# Shaping an antibody Fv against a bAvd-like protein

An isoleucine sits on a helical face of the target, with a tyrosine beside it and acidic and basic side chains all around. The target is a bAvd-like domain-containing protein from Eubacteriales, and the binder is an antibody Fv. Every structure and outcome here is predicted by computation, and none is measured.

Target sequence: MQQEKFKVIGYIRNLINNVDKNLENFPKKDIEIKNRIRNSSYDLLELAYEANTTEDDGIKISIINKCIAKAKIIDFLVNLSYEKQIINNKRYIKFGESIDEIIKYLVGWKKSIKNQ

Starting design: VH: DVQLQESGPSLVKPSQTLSLTCSVTGDSISNKLGSWIRKFPGNRLEYMGFVYRGRLISYNPSLKSRISITRDTSKNQYYLDLNSVTTEDTATYYCANKIPAYWGQGTLVTVSA VL: DIVLTQSPATLSVTPGNSVSLSCRASQSVGNYLHWYQQKSHESPRLLIKYATTLESGIPSRFSGSGSGTDFTLSINSVETEDFGMYFCQQTDSDPWTFGGGTKLEIK

Co-folded model of the target and the binder:
Amino acid sequence: MQQEKFKVIGYIRNLINNVDKNLENFPKKDIEIKNRIRNSSYDLLELAYEANTTEDDGIKISIINKCIAKAKIIDFLVNLSYEKQIINNKRYIKFGESIDEIIKYLVGWKKSIKNQ
Amino acid sequence: DVQLQESGPSLVKPSQTLSLTCSVTGDSISNKLGSWIRKFPGNRLEYMGFVYRGRLISYNPSLKSRISITRDTSKNQYYLDLNSVTTEDTATYYCANKIPAYWGQGTLVTVSA
Amino acid sequence: DIVLTQSPATLSVTPGNSVSLSCRASQSVGNYLHWYQQKSHESPRLLIKYATTLESGIPSRFSGSGSGTDFTLSINSVETEDFGMYFCQQTDSDPWTFGGGTKLEIK
Repeated sequence: MQQEKFKVIGYIRNLINNVDKNLENFPKKDIEIKNRIRNSSYDLLELAYEANTTEDDGIKISIINKCIAKAKIIDFLVNLSYEKQIINNKRYIKFGESIDEIIKYLVGWKKSIKNQ
Repeated sequence: DVQLQESGPSLVKPSQTLSLTCSVTGDSISNKLGSWIRKFPGNRLEYMGFVYRGRLISYNPSLKSRISITRDTSKNQYYLDLNSVTTEDTATYYCANKIPAYWGQGTLVTVSA
Repeated sequence: DIVLTQSPATLSVTPGNSVSLSCRASQSVGNYLHWYQQKSHESPRLLIKYATTLESGIPSRFSGSGSGTDFTLSINSVETEDFGMYFCQQTDSDPWTFGGGTKLEIK
């Protein structure tokens, strides 16, 4: 229960670090994709913190759903980057697994609130 | 929790095709990397190959002409086909999910005349 | 293929003592190096991912260090449940490869 929200925040912070370190060589024509990945990862962390500090369970669940939507758009942008051959196989897999893990823990966090 | 279970024949004759199924429960395979790994007698591990999201497939070059890895997301299963087996293919076969790998229980396959 | 050389092949230790297991790659794998434990009659279990990150649910007596070509798995105060095989794996370059393993056994 507490473990789920602690894990998801840690995973999101790790995603941000990986974006900063590993999404470097975007062509100028595609730089907006990179910027959107970075900015969406910041938004995701902000939303996760907002959910964590919100006491009303209904509002908390609504914010967690926004986290999930934000994680899904990051996943789409990573897939697009791979389709355009901007990122290689190992980075594609690493980011995809990271995002999948974040969504898993967000869903688990939401379920833990509903079972209270 | 996610569970992986290999199934298929435990004995295969030389020159035949080894076919294994990996059934995954507790989570969807749609966005996960699925792989096959085998452990030979003597504890040597070989990474056979993987499939990721149905668009990225990679095979160990030593097996490339003989191996096929596929999946069915509606059944939540991965599949291994290894053609033209010999006694050197005798091993414990594992399916695995994600990278780094989370391993199934393993199934011993003996190739013997 | 990237060759991962694990040493020693066998390591005998008295429970309570600390040990270090080595994995050396034939070329740099960055931090794309992972450690697994396999006990007798069990499937491998992930211990450390990306050289240094402890997997959830793994005791804190396990730690990983290194990058590039030289990697170490450390076990502080070995417990009886820690005996078994330890494998490193690289996922930097195709084909992904494993080390030959280190057997950790009671002295």

Binder residues carry H: or L: for the heavy or light chain, and target residues have no prefix. Numbering is sequential along each chain and follows no antibody scheme.

The isoleucine is I93. At the start, H:L33, H:F50, H:Y52, H:L56, H:I99 and L:W96 gather around it. The heavy chain also reaches the acidic D75, E83, D100 and E101, while the light chain faces K90 and K94. Each trial mutates the running best, initially the starting design.

## Trial 1

Carrying H:Y52S and H:R55Y, both in CDR-H2, the modelled complex appears less stable than the running best. H:Y52 lies against Y92 and I93. Serine hydrogen-bonds to Y92 but no longer reaches I93. Tyrosine at H:55 gives up the arginine's salt bridge to E83 and finds no lasting partner. The binder shifts, and H:F50 and H:L56 also leave I93.

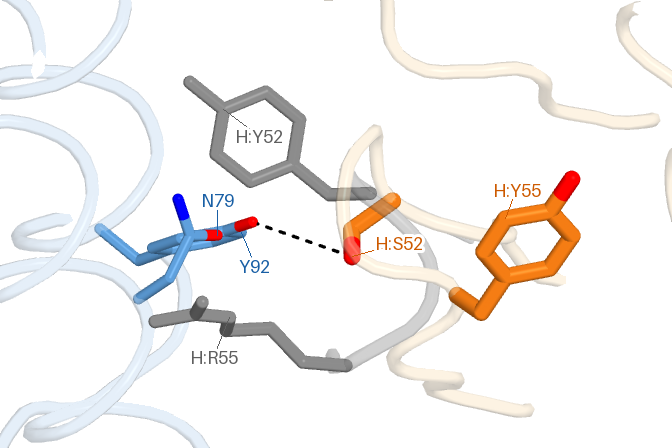
H:Y52S and H:R55Y near N79 and Y92, with the old binder laid onto the new pose, old side chains gray, new ones orange and target residues blue. Only one of the repeated predictions is pictured each time, with dashes for its possible hydrogen bonds; some don't hold up in repeat predictions, and the text doesn't count them.

## Trial 2

With H:L33I in CDR-H1 and H:F50D in CDR-H2, predicted binding is looser than the running best. Isoleucine still touches I93, but the backbone hydrogen bond from H:33 to E97 disappears. Aspartate loses the phenylalanine's contact with I93, plausibly because a short, charged side chain makes a poor neighbour for a hydrocarbon.

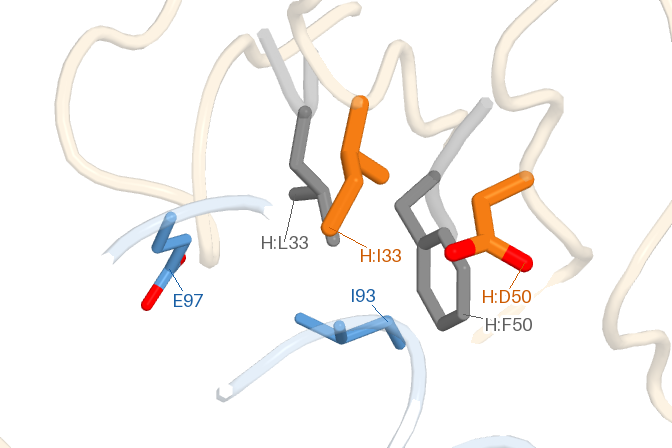
H:L33I and H:F50D beside I93 and E97.

## Trial 3

For H:F50W and H:R53Y, both in CDR-H2, predicted affinity shows a steep decline. No reliable pose emerges, so the new contacts are unknown. The mutations enlarge a ring that rests on I93 and remove an arginine that pairs with D75 and hydrogen-bonds to N79. Either could be responsible.

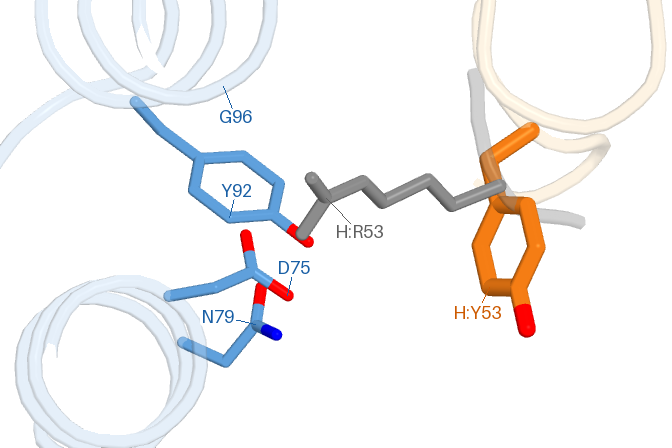
H:R53Y with D75, N79, Y92 and G96.

## Trial 4

H:F50V and H:R53S in CDR-H2, with L:Y32Q in CDR-L1, are predicted to be highly detrimental to binding. Again the binder cannot be placed with confidence. It gives up the ring against I93, the charge facing D75 and the ring against K90 and K94, and these losses cannot be weighed separately.

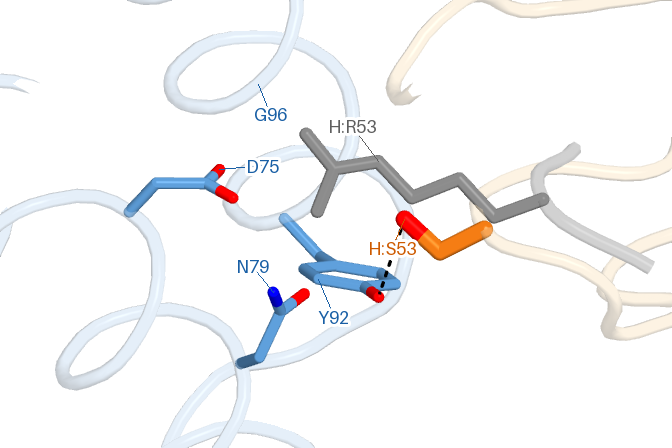
H:R53S with D75, N79, Y92 and G96.

## Trial 5

Introducing H:K98G and H:A101K into CDR-H3 raises predicted affinity. H:K98 lies against E97 and forms a salt bridge with E101, whereas glycine only grazes E97. H:A101 has no steady partner, and its replacement lysine sits near the like-charged K104. L:E55 likewise comes close to E101. These contacts do not explain the gain.

Both mutations are carried forward. In this new running best, H:I99 rests on E97 and the framework residue L:K49 pairs with E101.

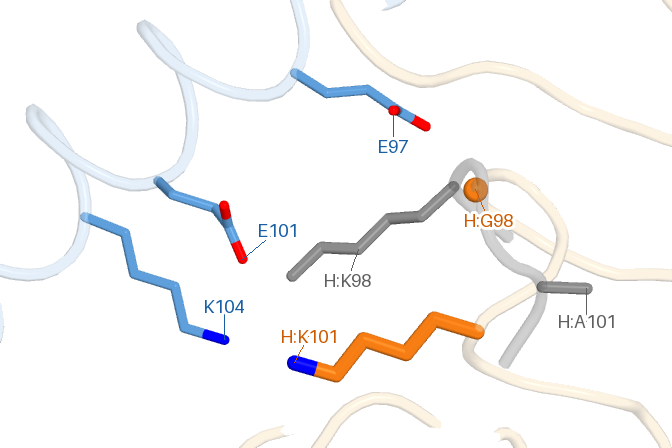
H:K98G and H:A101K near E97, E101 and K104.

## Trial 6

Carrying H:Y52F in CDR-H2 and H:I99R in CDR-H3, the modelled complex appears less stable. Phenylalanine keeps the packing on Y92 and I93 and adds G96 and E97, while arginine turns a packing contact with E97 into a salt bridge. However, L:K49 loses E101 and L:S56 loses its hydrogen bond to K7. These light-chain losses may outweigh the local gains.

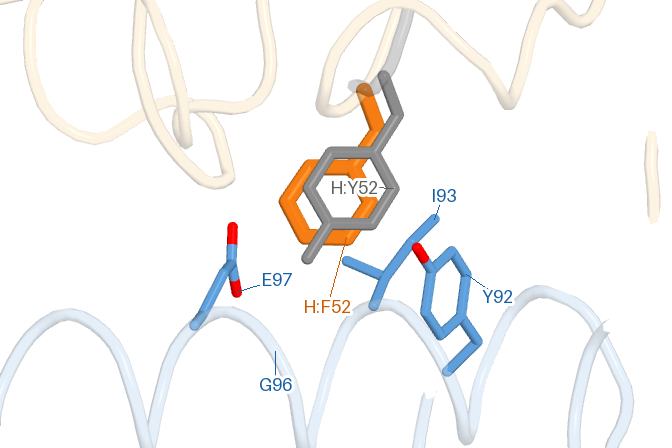
H:Y52F among Y92, I93, G96 and E97.

## Trial 7

H:R55K in CDR-H2 and L:Y50K in CDR-L2 give looser predicted binding. Lysine at H:55 preserves the salt bridge to E83 but drops the hydrogen bonds to N79 and Y92, which arginine's broader guanidinium group can supply simultaneously. Lysine at L:50 loses the tyrosine's packing on K94, and L:Y32 also leaves K94.

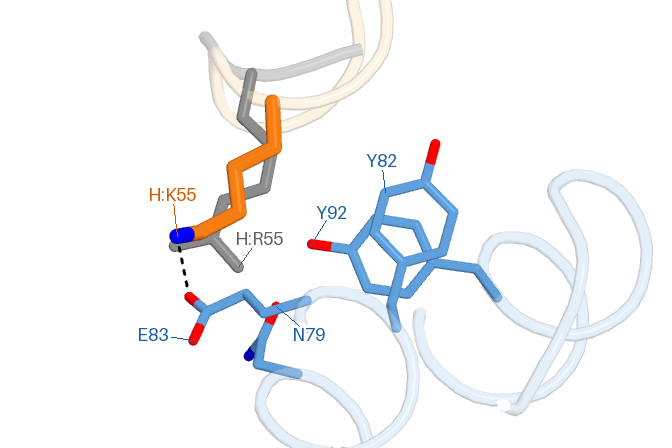
H:R55K with N79, Y82, E83 and Y92.

## Trial 8

For H:Y52R in CDR-H2, H:I99V in CDR-H3 and L:S56T in CDR-L2, computed affinity declines sharply. Arginine trades packing on Y92 and I93 for salt bridges to D75 and D100 and a hydrogen bond to N79. Meanwhile H:R53 loses N79 and H:R55 loses E83, so the new arginine may be unsettling its neighbours. Valine touches I93 as well as E97, and threonine gives up the hydrogen bond to K7.

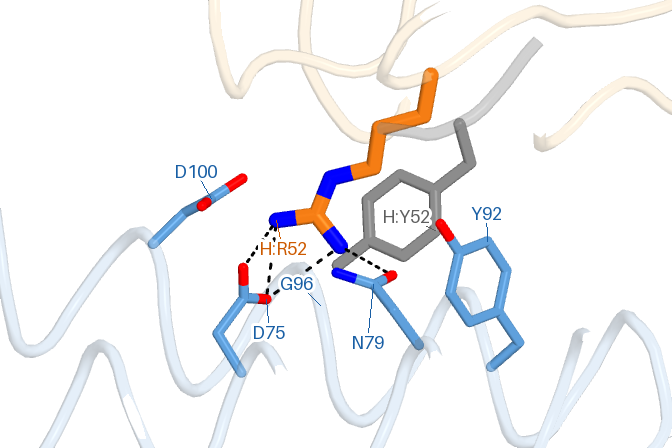
H:Y52R near D75, N79, Y92 and D100, with the old binder laid onto the new pose.

## Trial 9

L:Y32R in CDR-L1 and L:T91F in CDR-L3 are expected to be very damaging to binding. A ring lying against K90 and K94 becomes a positive charge close to K90, where repulsion is likely. Threonine at L:91 only brushes K90, and phenylalanine makes no lasting contact. H:L33 also comes off I93.

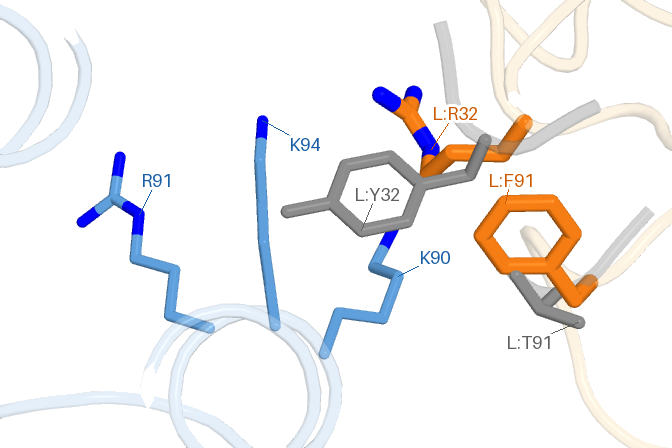
L:Y32R and L:T91F facing K90, R91 and K94.

## Trial 10

Introducing H:F50L and H:Y52R into CDR-H2 lowers predicted affinity. Leucine keeps the contact with I93. Arginine pairs with D75 and stays against Y92 but leaves I93, as does H:L56. As in trial 8, H:R53 loses N79. An extra salt bridge seems a poor exchange for this packing.

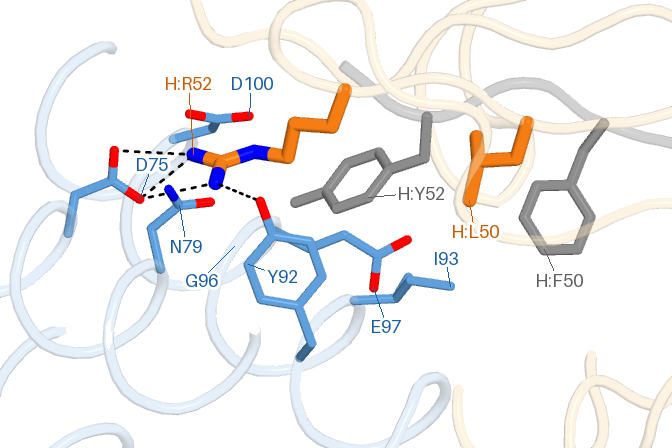
H:Y52R and H:F50L near D75, Y92 and I93.

## Trial 11

Carrying H:Y52I in CDR-H2 and L:Y50D in CDR-L2, the modelled complex appears far less stable. One lost ring lay against Y92 and I93, the other against K94. Aspartate could in principle pair with that lysine, but there is no dependable pose in which to check.

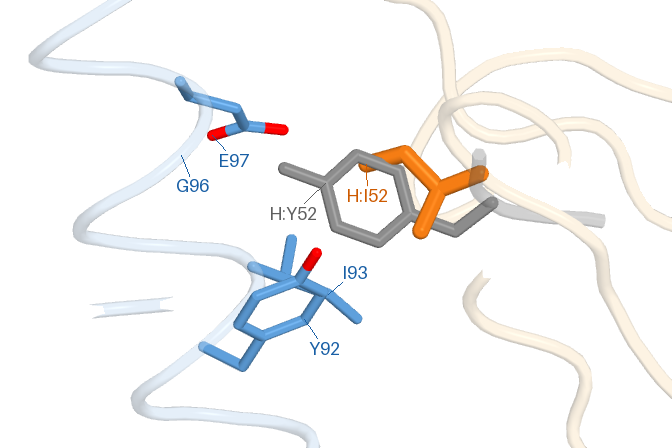
H:Y52I with Y92, I93, G96 and E97.

## Trial 12

With H:F50Y in CDR-H2 and L:Y32N in CDR-L1, predicted binding is looser. Tyrosine at H:50 still packs against I93. The small asparagine scarcely reaches K90 and K94, although neighbouring L:N31 gains a hydrogen bond to K94. Lost packing on the lysines is the more visible cost, but the added hydroxyl at H:50 may matter too.

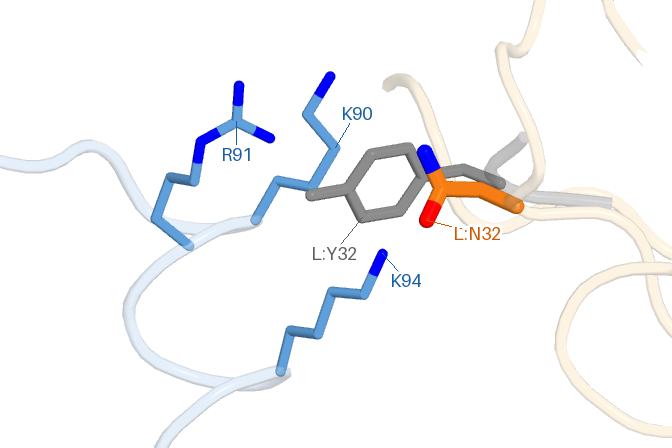
L:Y32N facing K90, R91 and K94.

## Trial 13

For H:L56N in CDR-H2, L:Y32D in CDR-L1 and L:K49S in the framework, predicted affinity falls steeply. Asparagine abandons the leucine's contacts with N89 and I93 for Y92. Aspartate forms a salt bridge with K90 but loses K94, and serine loses the salt bridge to E101. The binder shifts and L:Y50 also leaves K94, so the new polar contacts come with widespread losses.

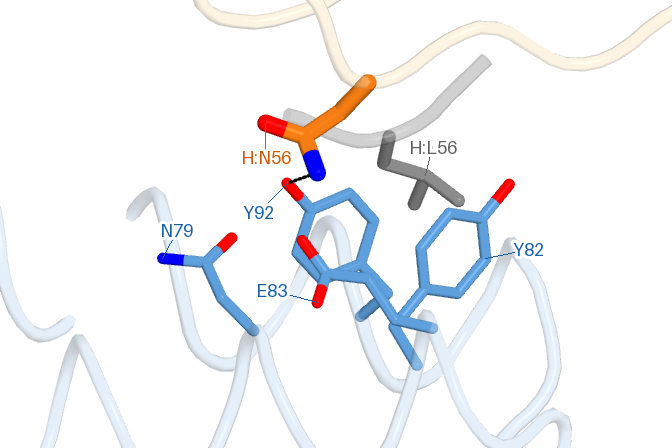
H:L56N near N79, Y82, E83 and Y92, with the old binder laid onto the new pose.

## Trial 14

H:N31R in CDR-H1 and L:G30E in CDR-L1 are predicted to benefit binding. The asparagine hardly reaches D100, while arginine bridges to both D75 and D100. The glycine has no steady partner, while glutamate pairs with K90 and R91. L:K49 loses E101 and H:R53 loses N79, though it gains the backbone of G96.

Each mutation adds a complementary charge at a nearly unused position, which probably explains their joint gain. Both are carried forward.

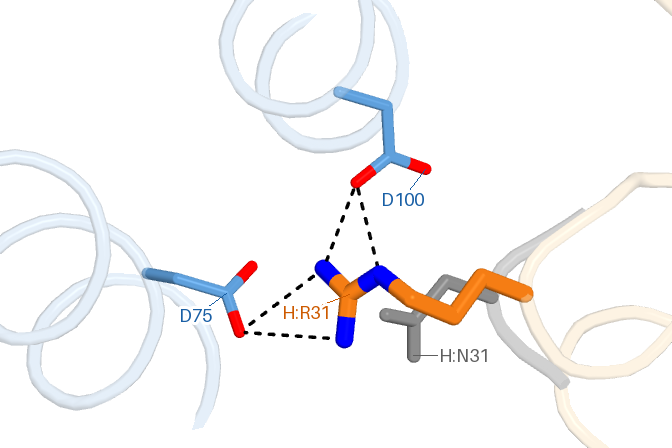
H:N31R with D75 and D100.

## Trial 15

Introducing L:V29I, L:N31D and L:Y32F into CDR-L1 raises predicted affinity. Neither residue at L:29 contacts the target steadily. Aspartate converts a glancing contact with K94 into a salt bridge. Phenylalanine loses the tyrosine's hydrogen bond to R91 but keeps the packing on K90 and K94, suggesting that the hydroxyl is dispensable here. L:K49 regains E101, while L:Y50 loses a hydrogen bond to E97.

No single mutation can be credited, and all three are carried forward.

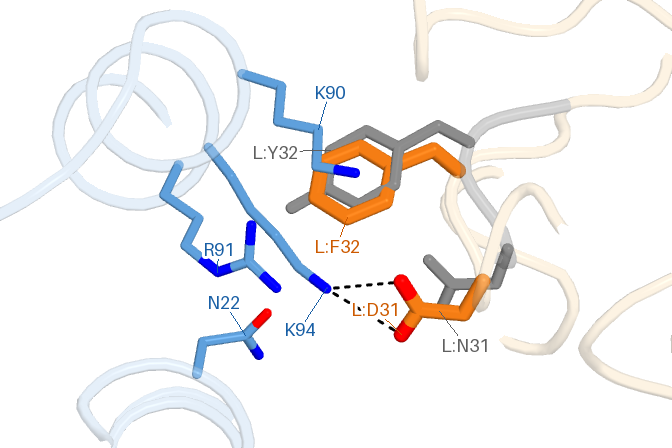
L:Y32F and L:N31D near K90, R91 and K94.

## Trial 16

Carrying L:E30Q in CDR-L1 and L:D92W in CDR-L3, the modelled complex appears much less stable. Glutamine replaces the salt bridges to K90 and R91 with a hydrogen bond to R91. Tryptophan keeps packing on K90 and adds a backbone hydrogen bond, but loses the aspartate's salt bridge. This basic patch seems to need negative charge opposite it.

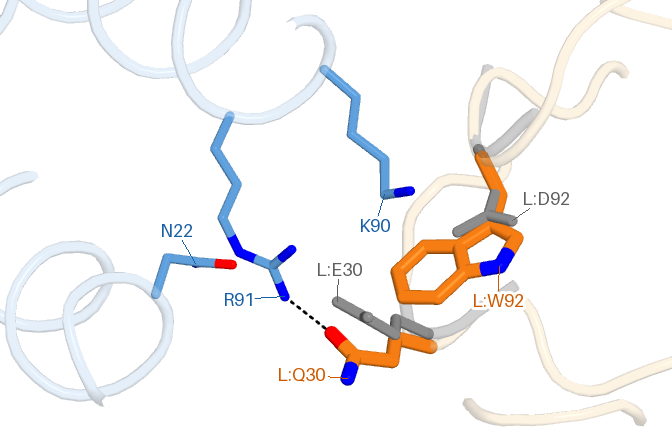
L:E30Q and L:D92W near N22, K90 and R91.

## Trial 17

With H:Y52I in CDR-H2 and L:Y50R in CDR-L2, predicted binding is far looser. As in trial 11, the rings against Y92, I93 and K94 are removed and no trustworthy pose results. Opposite charges at L:50 thus fare alike, although the shared H:Y52I could account for both outcomes.

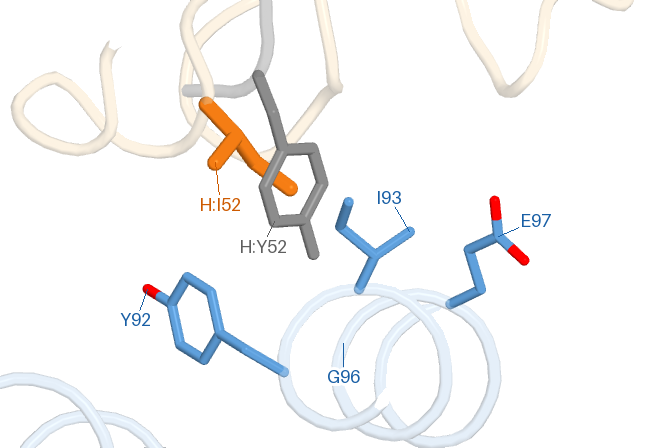
H:Y52I beside Y92, I93, G96 and E97.

## Trial 18

For H:L33Q in CDR-H1, H:L56W in CDR-H2 and L:Y50W in CDR-L2, computed affinity shows a large decline. Polar glutamine only skims I93, where leucine packs against it. The tryptophans keep their predecessors' partners, N89 and I93 for H:56 and K94 for L:50. H:R53 loses the G96 backbone and H:R55 its packing on Y92. Weaker packing at H:33 or the added bulk could be the cause.

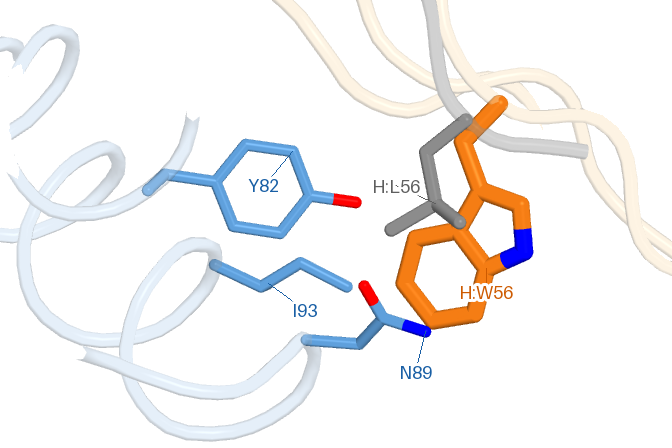
H:L56W with Y82, N89 and I93.

## The final design

The overall best is the design from trial 15, carrying H:N31R, H:K98G, H:A101K, L:V29I, L:G30E, L:N31D and L:Y32F. It is predicted to bind far better than the start, with a confidently modelled interface.

Final design: VH: DVQLQESGPSLVKPSQTLSLTCSVTGDSISRKLGSWIRKFPGNRLEYMGFVYRGRLISYNPSLKSRISITRDTSKNQYYLDLNSVTTEDTATYYCANGIPKYWGQGTLVTVSA VL: DIVLTQSPATLSVTPGNSVSLSCRASQSIEDFLHWYQQKSHESPRLLIKYATTLESGIPSRFSGSGSGTDFTLSINSVETEDFGMYFCQQTDSDPWTFGGGTKLEIK

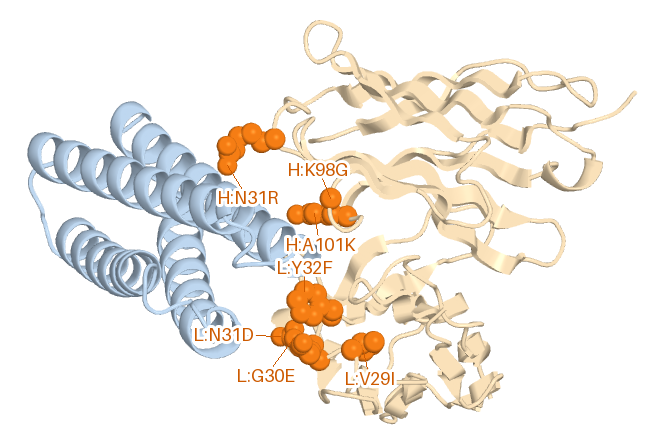
The whole final complex, with the target pale blue, the binder pale orange and the side chains that differ from the start as orange spheres.

## What the target wants

The predictions favor a nonpolar centre flanked by matched charges. Mutations always come in groups here, so each preference is an inference.

Around I93, they favor keeping H:L33, H:F50, H:Y52 and H:L56. Every trial that alters one of these loses predicted affinity, even with conservative replacements. L:W96, never mutated, completes the cluster.

Toward the acidic side, they favor arginines: H:R31 and H:R53 for D75 and D100, and H:R55 for E83, N79 and Y92. Nearby, H:I99 rests on E97 and L:K49 pairs with E101. H:G98 and H:K101 are favored together, for reasons the contacts leave open.

Toward K90, R91 and K94, they favor the carboxylates of L:E30, L:D31 and L:D92, with phenylalanine or tyrosine at L:32 and tyrosine at L:50 to lie against the lysines.

The changes to avoid are placing positive charge opposite that basic patch, neutralizing its partners, and trading established packing for polar contacts. New charges fare best at lightly used positions, where they can reach an opposite charge and leave the packing intact.